Mutating a minibinder against a Nocardioides UspA domain

A tyrosine sits beside an arginine on one helix of the target, a UspA domain-containing protein from Nocardioides. That helix and a largely hydrophobic strand form part of the site facing a 64-residue minibinder. None of these binders has been made or tested; all structures and binding effects are predictions.

Target sequence: MTVLIAYTPSETSREVLDTGLRYARSLGEQALVLNVLTESAPLVESALSPDGVAALTDELDASEASAEQVRNPDVADAVLTRAGEIGASLVVVGVRHRSPVGKLLLGSVSQRVVLESEVPVLCVK

Starting binder: EPEKKSRLIRLLREIAKEGAKRPDSYVYLVPKIGDEPAILNFSEDKDEAIKEIRDFIKRVKKLQ

Predicted starting complex, target first:
């Protein structure tokens, strides 16, 4: 089974990526790191460069993880669609804020993933 | 379903292990096997977060 990790450098800390990879390893599952390219500005901030994708791929143990880029103006749709295609067992997304009353503040992408996913969603700060 | 339940229990145990090692961590798990999300904040009181996971595992084991 595969853990899908949504990684958007402008919105997701590297710690979220590393945490998702650790959970995949601990579960004995492969990981797919998904970077979604949007055509909305700023595209540079939301995308890995070709060198960044290659560098990330080189860091990953190919027997345990891989990295992909897909083009989709709707990031949540890209994450949910890819999770379905690979039969993901877990989706990992980043969160940026917590409510003062203890409720989790989700960005619009994370909120849609949480609401629409058919598999467990792990939100990491 | 038995496979989803056992996988969720393994996930919850791994969250407890990783949270015990990493102060200042915060996770929110939406388990999709019932209606209750879990908020696990290891930065404020990791012993209480681990207790919450253990209690949540007990509830998951009772789901049929």
């Amino acid at each position: 089974m595969t853990v899908l990790i949504a990684y958007t450098p402008s919105e997701t800390s590297r710690e979220v990526l590393d945490t998702g990879l650790r959970y995949a390893r601990s579960l004995g599952e492969q990981a797919l790191v998904l970077n979604v390219l949007t055509e909305s500005a700023p595209l540079v901030e939301s995308a890995l460069s070709p060198d960044g994708v290659a560098a990330l791929t080189d860091e990953l143990d190919a027997s345990e993880a891989s990295a992909e880029q897909v083009r989709n103006p709707d990031v949540a749709d890209a994450v949910l669609t890819r999770a379905g295609e690979i039969g993901a067992s877990l989706v990992v997304v980043g969160v940026r804020h917590r409510s003062p009353v203890g409720k989790l503040l989700l960005g619009s992408v994370s909120q849609r993933v949480v609401l629409e996913s058919e598999v467990p969603v792990l939100c990491v700060k | 379903e038995p496979e989803k339940k056992s996988r969720l229990i393994r996930l919850l145990r791994e969250i407890a292990k990783e949270g015990a090692k990493r102060p200042d961590s915060y996770v929110y798990l939406v388990p999709k096997i019932g209606d209750e999300p879990a908020i696990l904040n290891f930065s404020e009181d990791k012993d209480e977060a681990i207790k919450e996971i253990r209690d949540f595992i007990k509830r998951v084991k009772k789901l049929q």

Each trial mutates the running best, which is initially the starting binder.

Trial 1. Problem: Binder Glu14, in the first helix, rests against target Ser26. How does Glu14→Lys look for predicted binding? Solution: Poor; it deteriorates. Lysine touches target Leu27 instead, and binder Lys32 loses its hold on target Ser117's backbone and on Pro120. The charge reversal may nudge the binder out of position.

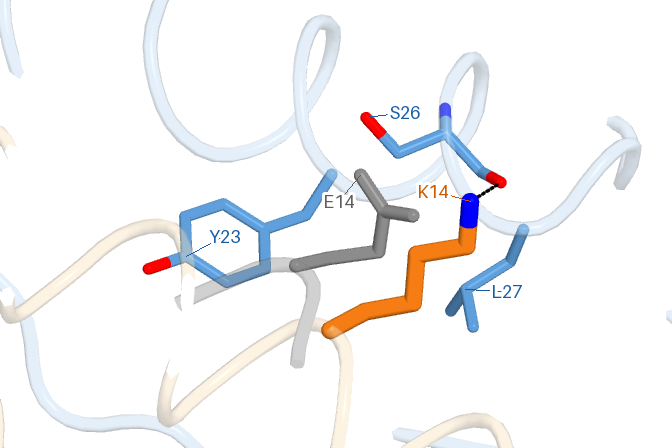
Glu14→Lys near target Tyr23, Ser26 and Leu27, with the old side chain gray, the new one orange and target residues blue. Throughout, dashed lines are the polar contacts of just the one model drawn; the text goes by what most predictions agree on, which may be fewer bonds.

Trial 2. Problem: Binder Leu29, in the first strand, packs against target Leu122, while loop residue Pro31 grazes target Pro120. Claim: the Leu29→Ala + Pro31→Ser variant and the running best are predicted to bind about equally. True or false? Solution: False; the variant is expected to bind far worse. It finds no reliable placement. Lost hydrophobic bulk, a looser backbone or both could be responsible.

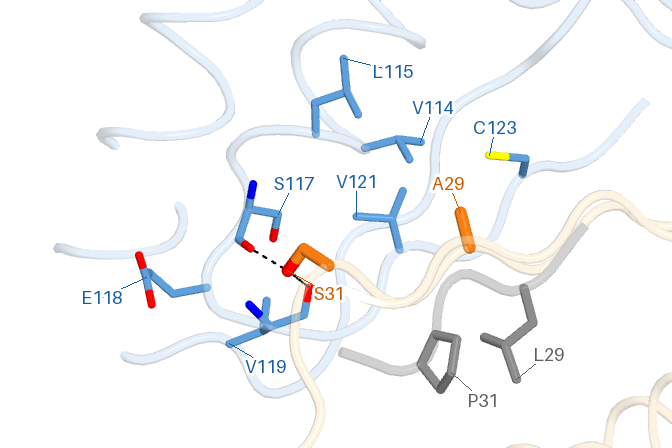
Leu29→Ala + Pro31→Ser near target Val114, Val121 and Cys123.

Trial 3. Problem: Binder Ile15, in the first helix, contacts target Tyr23. Loop residue Lys32 hydrogen-bonds to the backbone of target Val114 and Ser117 and lies against Val119 and Pro120. Good or bad for predicted binding: Ile15→Met + Lys32→Val? Solution: Bad. The binder's position becomes uncertain. Valine's side chain cannot donate lysine's hydrogen bonds, a plausible cost, though methionine may share the blame.

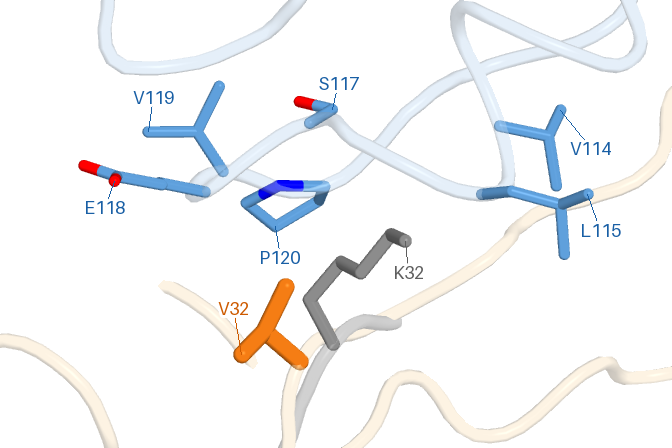
Lys32→Val near target Val114, Ser117 and Pro120.

Trial 4. Problem: Binder Glu18, in the first helix, forms a salt bridge with target Arg22 and leans on Tyr23. I'm tempted to drop Glu18→Arg from the panel. Would that mean missing a better predicted binder? Solution: No, drop it; modelled binding declines. Arginine keeps the tyrosine contact and hydrogen-bonds to target Ser26, but putting a positive charge beside target Arg22 probably turns attraction into repulsion.

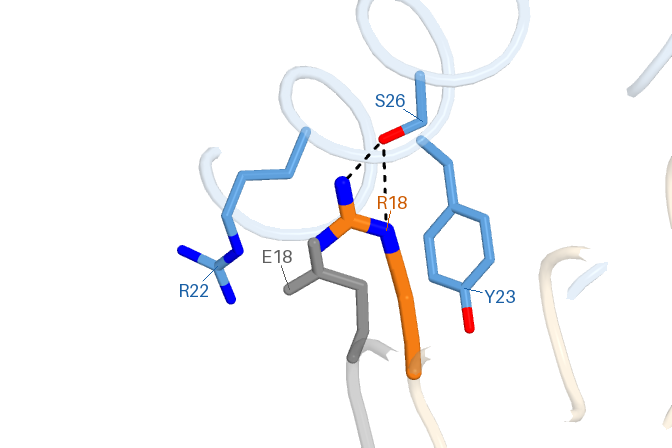
Glu18→Arg near target Arg22, Tyr23 and Ser26.

Trial 5. Problem: Binder Arg7, early in the first helix, touches target Met1 and pairs with Glu29. True or false: with Arg7→Glu, the binder is no longer predicted to bind as well as the running best. Solution: True, and by a wide margin. No dependable binding arrangement emerges, perhaps because the new glutamate repels target Glu29.

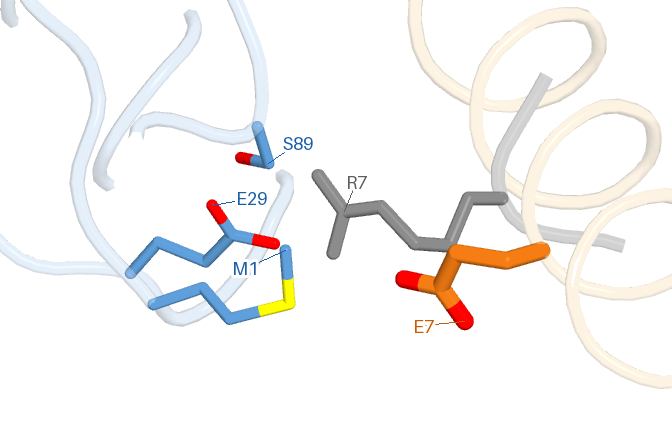
Arg7→Glu near target Met1, Glu29 and Ser89.

Trial 6. Problem: Binder Arg7 reaches target Met1 and Glu29, and Lys32 grips the backbone of target Val114 and Ser117. Is the Arg7→Ser + Lys32→Arg variant predicted to bind less well than the running best? Solution: Yes, less well. Neither new residue keeps a lasting contact, and the binder shifts, pulling its Tyr26 off target Arg98 and Lys125. Serine may be too short, or arginine too bulky for lysine's niche.

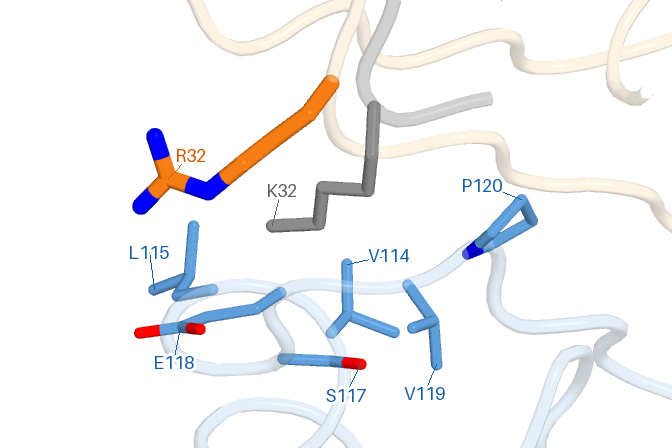
Lys32→Arg near target Val114, Ser117 and Pro120.

Trial 7. Problem: Binder Arg7 pairs with target Glu29, and binder Leu29 lies on target Leu122. How does Arg7→Lys + Leu29→Val look for predicted binding? Solution: Poor; it weakens. The model cannot place the binder confidently. Charge and hydrophobicity are preserved, so reach or shape may matter at one or both positions.

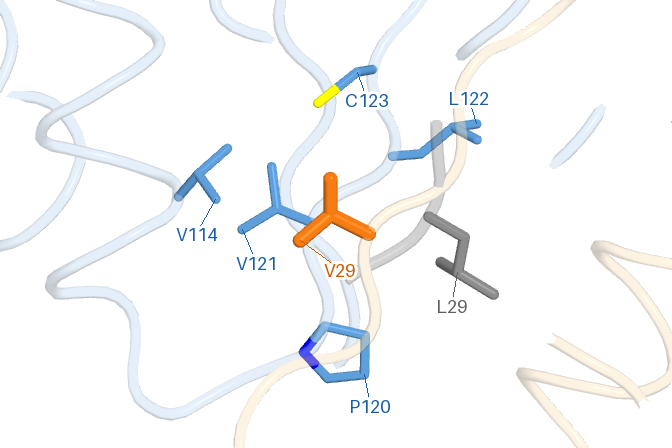
Leu29→Val near target Val121, Leu122 and Cys123.

Trial 8. Problem: Binder Glu14 still contacts target Ser26. Claim: the Glu14→Asp variant and the running best have about equal computed binding. True or false? Solution: False; the variant is predicted to bind worse. Like lysine earlier, aspartate touches target Leu27 instead. Negative charge alone seems insufficient; glutamate's length and greater comfort in a helix may also count.

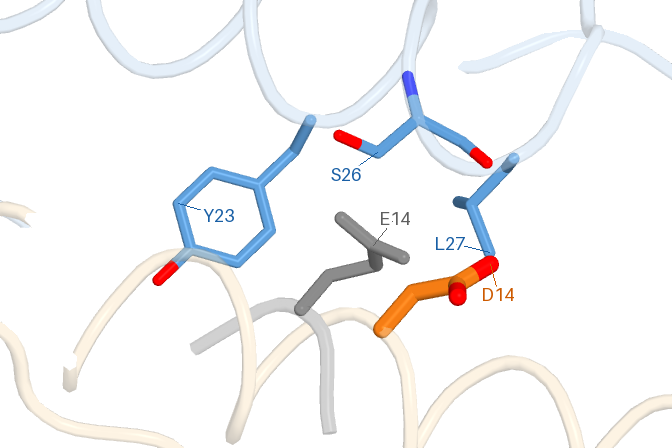
Glu14→Asp near target Tyr23, Ser26 and Leu27.

Trial 9. Problem: Binder Ser25, in the loop before the first strand, and Glu44, in a later loop, make no steady contact with the target. Good or bad for predicted binding: Ser25→Glu + Glu44→Gly? Solution: Good, and both mutations carry forward. Glu25 forms a salt bridge with target Arg22 and both packs against and hydrogen-bonds to Tyr23. Gly44 stays out of contact, so Glu25 is the likelier contributor, although neither is tried alone.

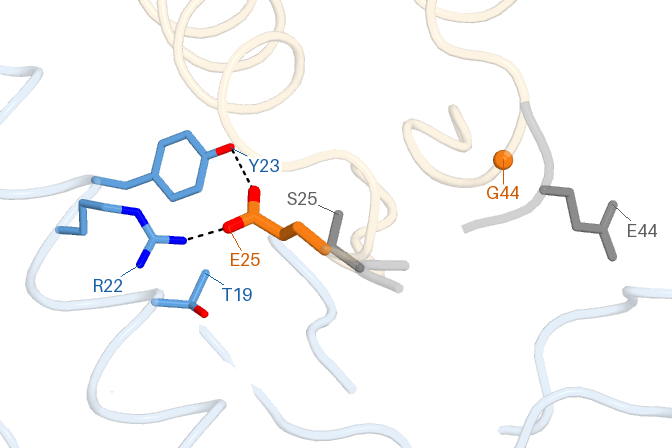
Ser25→Glu + Glu44→Gly, with target Thr19, Arg22 and Tyr23.

Trial 10. Problem: In the binder's first helix, Ile15 meets target Tyr23 and Lys17 brushes Ser26. Would skipping Ile15→Val + Lys17→Arg mean missing a better predicted binder? Solution: No, expected binding is about the same, and the running best stays. Valine still meets the tyrosine, while arginine makes no lasting contact. A smaller branched side chain apparently suffices at position 15.

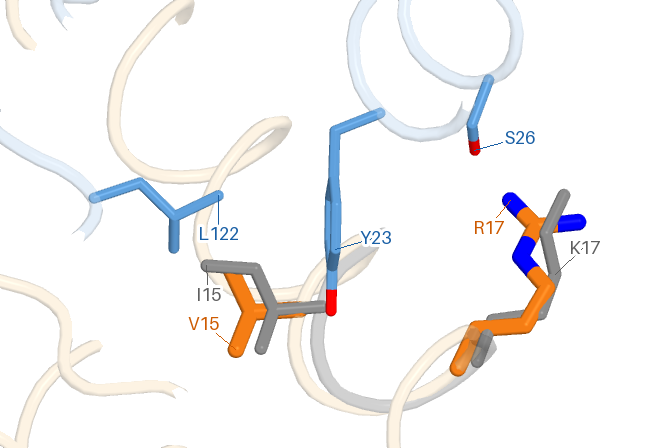
Ile15→Val + Lys17→Arg near target Tyr23, Ser26 and Leu122.

Trial 11. Problem: Binder Tyr28, in the first strand, packs against target Leu104 and Cys123 and shares a backbone hydrogen bond with the latter. Asn41, in the second strand, has no steady partner. True or false: with Tyr28→Ile + Asn41→Asp, predicted binding falls below the running best. Solution: False; it holds about level, and the pair is not adopted. Isoleucine retains the Leu104 contact and backbone bond, while aspartate only skims target Arg98. The aromatic ring seems dispensable.

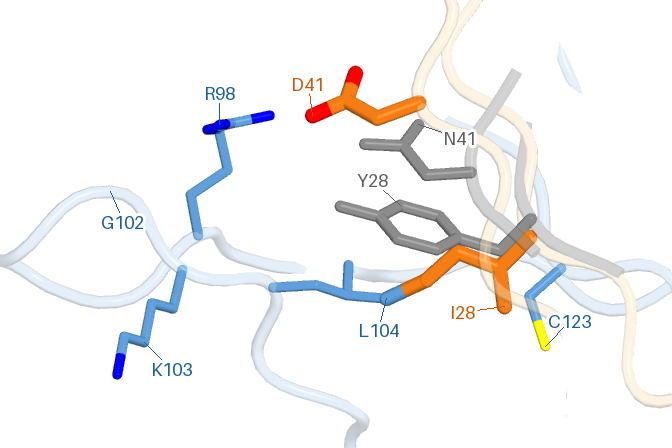
Tyr28→Ile + Asn41→Asp near target Arg98, Leu104 and Cys123.

Trial 12. Problem: Binder Lys4, in the first helix, grazes target Glu118, while Glu18 engages target Arg22 and Tyr23. Is the Lys4→Gln + Glu18→Ile variant expected to bind less well than the running best? Solution: Yes, less well. Gln4 has no stable contact. Ile18 touches the tyrosine but cannot form the salt bridge, and binder Glu25 loses its hydrogen bond to that tyrosine. These polar losses are the likely cost.

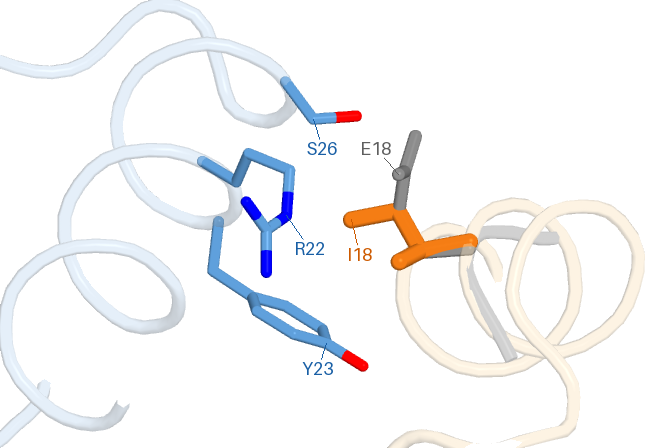
Glu18→Ile near target Arg22, Tyr23 and Ser26.

Trial 13. Problem: Binder Glu18 and Glu25 both engage target Arg22 and Tyr23. How does Glu18→Asp + Glu25→Arg look for predicted binding? Solution: Poor; it declines. Asp18 keeps the salt bridge and adds a hydrogen bond to the tyrosine, but Arg25 turns to target Glu15 and Thr19. Those new partners may not repay the loss of a second acid beside target Arg22, though the shorter aspartate could also contribute.

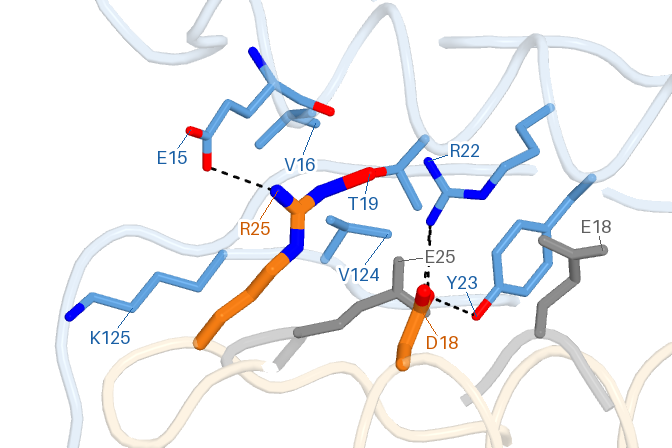
Glu18→Asp + Glu25→Arg near target Glu15, Thr19, Arg22 and Tyr23.

Trial 14. Problem: Binder Tyr26, just before the first strand, lies against target Arg98 and Lys125, bonding to the latter backbone to backbone. Binder Leu29 covers target Leu122. Claim: Tyr26→Gln + Leu29→Gly leaves predicted binding about equal to the running best. True or false? Solution: False; it is worse. Glutamine keeps Lys125 but loses Arg98, glycine scarcely reaches Leu122, and binder Glu18 loses its salt bridge. Removing leucine's side chain plausibly loosens the strand.

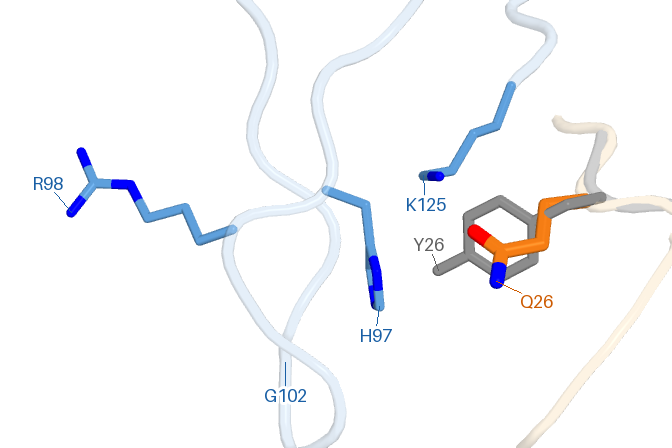
Tyr26→Gln near target Arg98, Gly102 and Lys125.

Trial 15. Problem: Binder Tyr26 contacts target Arg98 and Lys125, and Tyr28 contacts target Leu104 and Cys123. Good or bad for predicted binding: Tyr26→Glu + Tyr28→Ile? Solution: Good; this becomes the running best. Glu26 stays against Lys125, Ile28 stays against Leu104, and both backbone hydrogen bonds survive. No new contact explains the gain. An acid may suit the positive surroundings, and Ile28 was part of a neutral pair in trial 11, which points to Glu26 without isolating it.

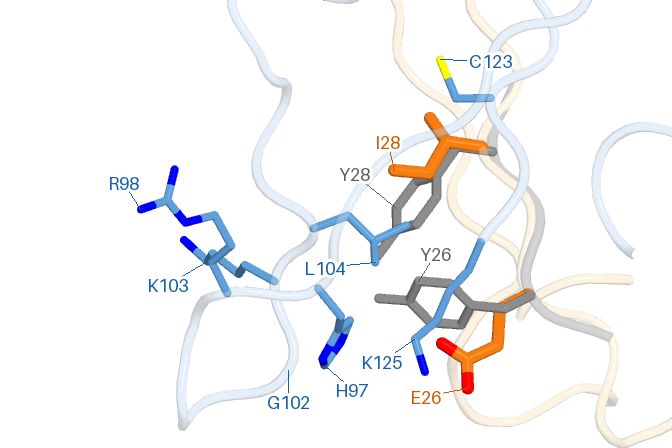
Tyr26→Glu + Tyr28→Ile near target Arg98, Leu104, Cys123 and Lys125.

Trial 16. Problem: Binder Glu25 engages target Arg22 and Tyr23, while Ile28 meets target Leu104 and bonds to Cys123's backbone. I'm tempted to leave out Glu25→Asp + Ile28→Val. Would I miss a better predicted binder? Solution: No; computed binding declines. Valine preserves those contacts, and aspartate keeps the salt bridge but loses the tyrosine. Glutamate's extra reach probably matters, though valine's smaller surface may too.

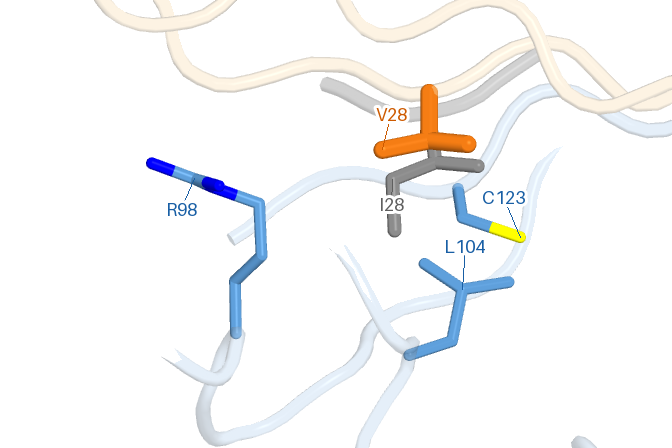
Ile28→Val near target Arg98, Leu104 and Cys123.

Trial 17. Problem: Binder Ile15 rests on target Tyr23, and Ile28 on target Leu104. True or false: with Ile15→Leu + Ile28→Thr, the binder is no longer expected to match the running best. Solution: True, it is predicted to bind less well. Both contacts persist, and threonine adds a hydrogen bond to target Arg98, so the contacts offer no clear explanation. Threonine's polarity or leucine's different shape might fit less well.

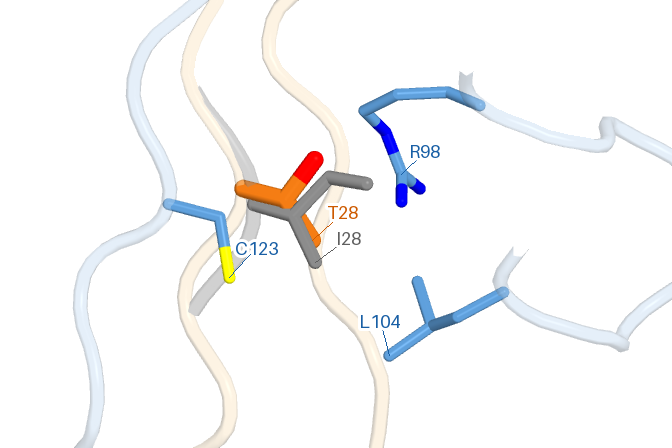
Ile28→Thr near target Arg98, Leu104 and Cys123.

Trial 18. Problem: Binder Gly19, in the first helix, has no steady target contact. Is the Gly19→Leu variant predicted to bind less well than the running best? Solution: No, modelled binding improves, and the mutation is kept. Leucine makes no steady contact either, but binder Ile15 gains target Leu122 and Ile28 gains target Leu106. A backbone bond to target Lys125 passes from binder Glu26 to Asp24. Replacing flexible glycine may firm up the helix and reposition its neighbors.

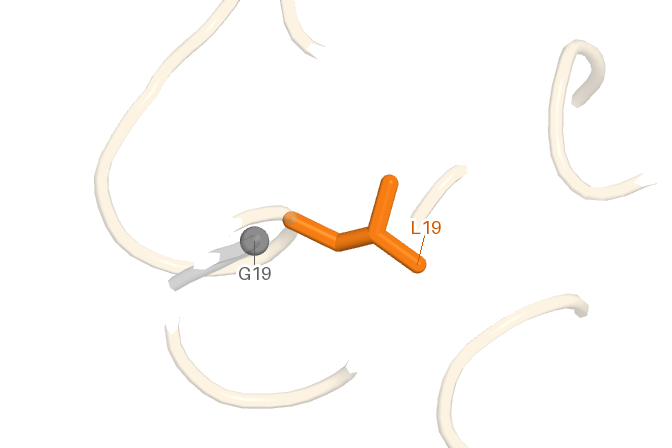
Gly19→Leu, with no target residue close enough to be drawn.

The best design overall carries Gly19→Leu + Ser25→Glu + Tyr26→Glu + Tyr28→Ile + Glu44→Gly. It has a confidently modelled interface and is predicted to bind far better than the start.

Final binder: EPEKKSRLIRLLREIAKELAKRPDEEVILVPKIGDEPAILNFSGDKDEAIKEIRDFIKRVKKLQ

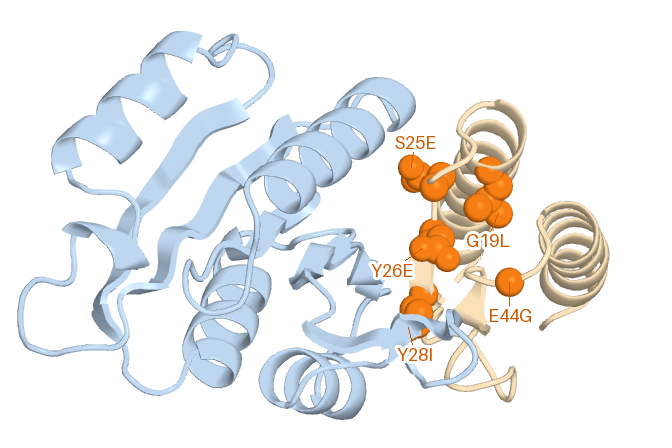
The final complex, with the target pale blue, the binder pale orange and side chains that differ from the start as orange spheres.

Against this target, the predictions favor a hydrophobic binder strand that pairs with the backbone of target Val121 and Cys123. Binder Val27 and Leu29 cover target Leu122, Ile28 meets Leu104 and Leu106, and Val30 meets Val114. On the binder's helix, isoleucine or valine at 15 suits target Tyr23, and leucine at 19 appears to help indirectly.

Around that core, they favor glutamates at binder positions 18 and 25 for target Arg22 and Tyr23, and at 14 beside Ser26. Binder Glu26 pairs with target Arg98 and Lys125 in the final model. Lysine is preferred at 32 for backbone hydrogen bonds around target Ser117, and arginine at 7, although its salt bridge to target Glu29 does not persist.

The predictions argue against an acid at binder position 7, positive charge at 14, 18 or 25, and shortening those glutamates. They also discourage shrinking Leu29 or replacing Lys32, though the evidence for positions 25, 29 and 32, and for shortening Glu18, comes only from paired mutations.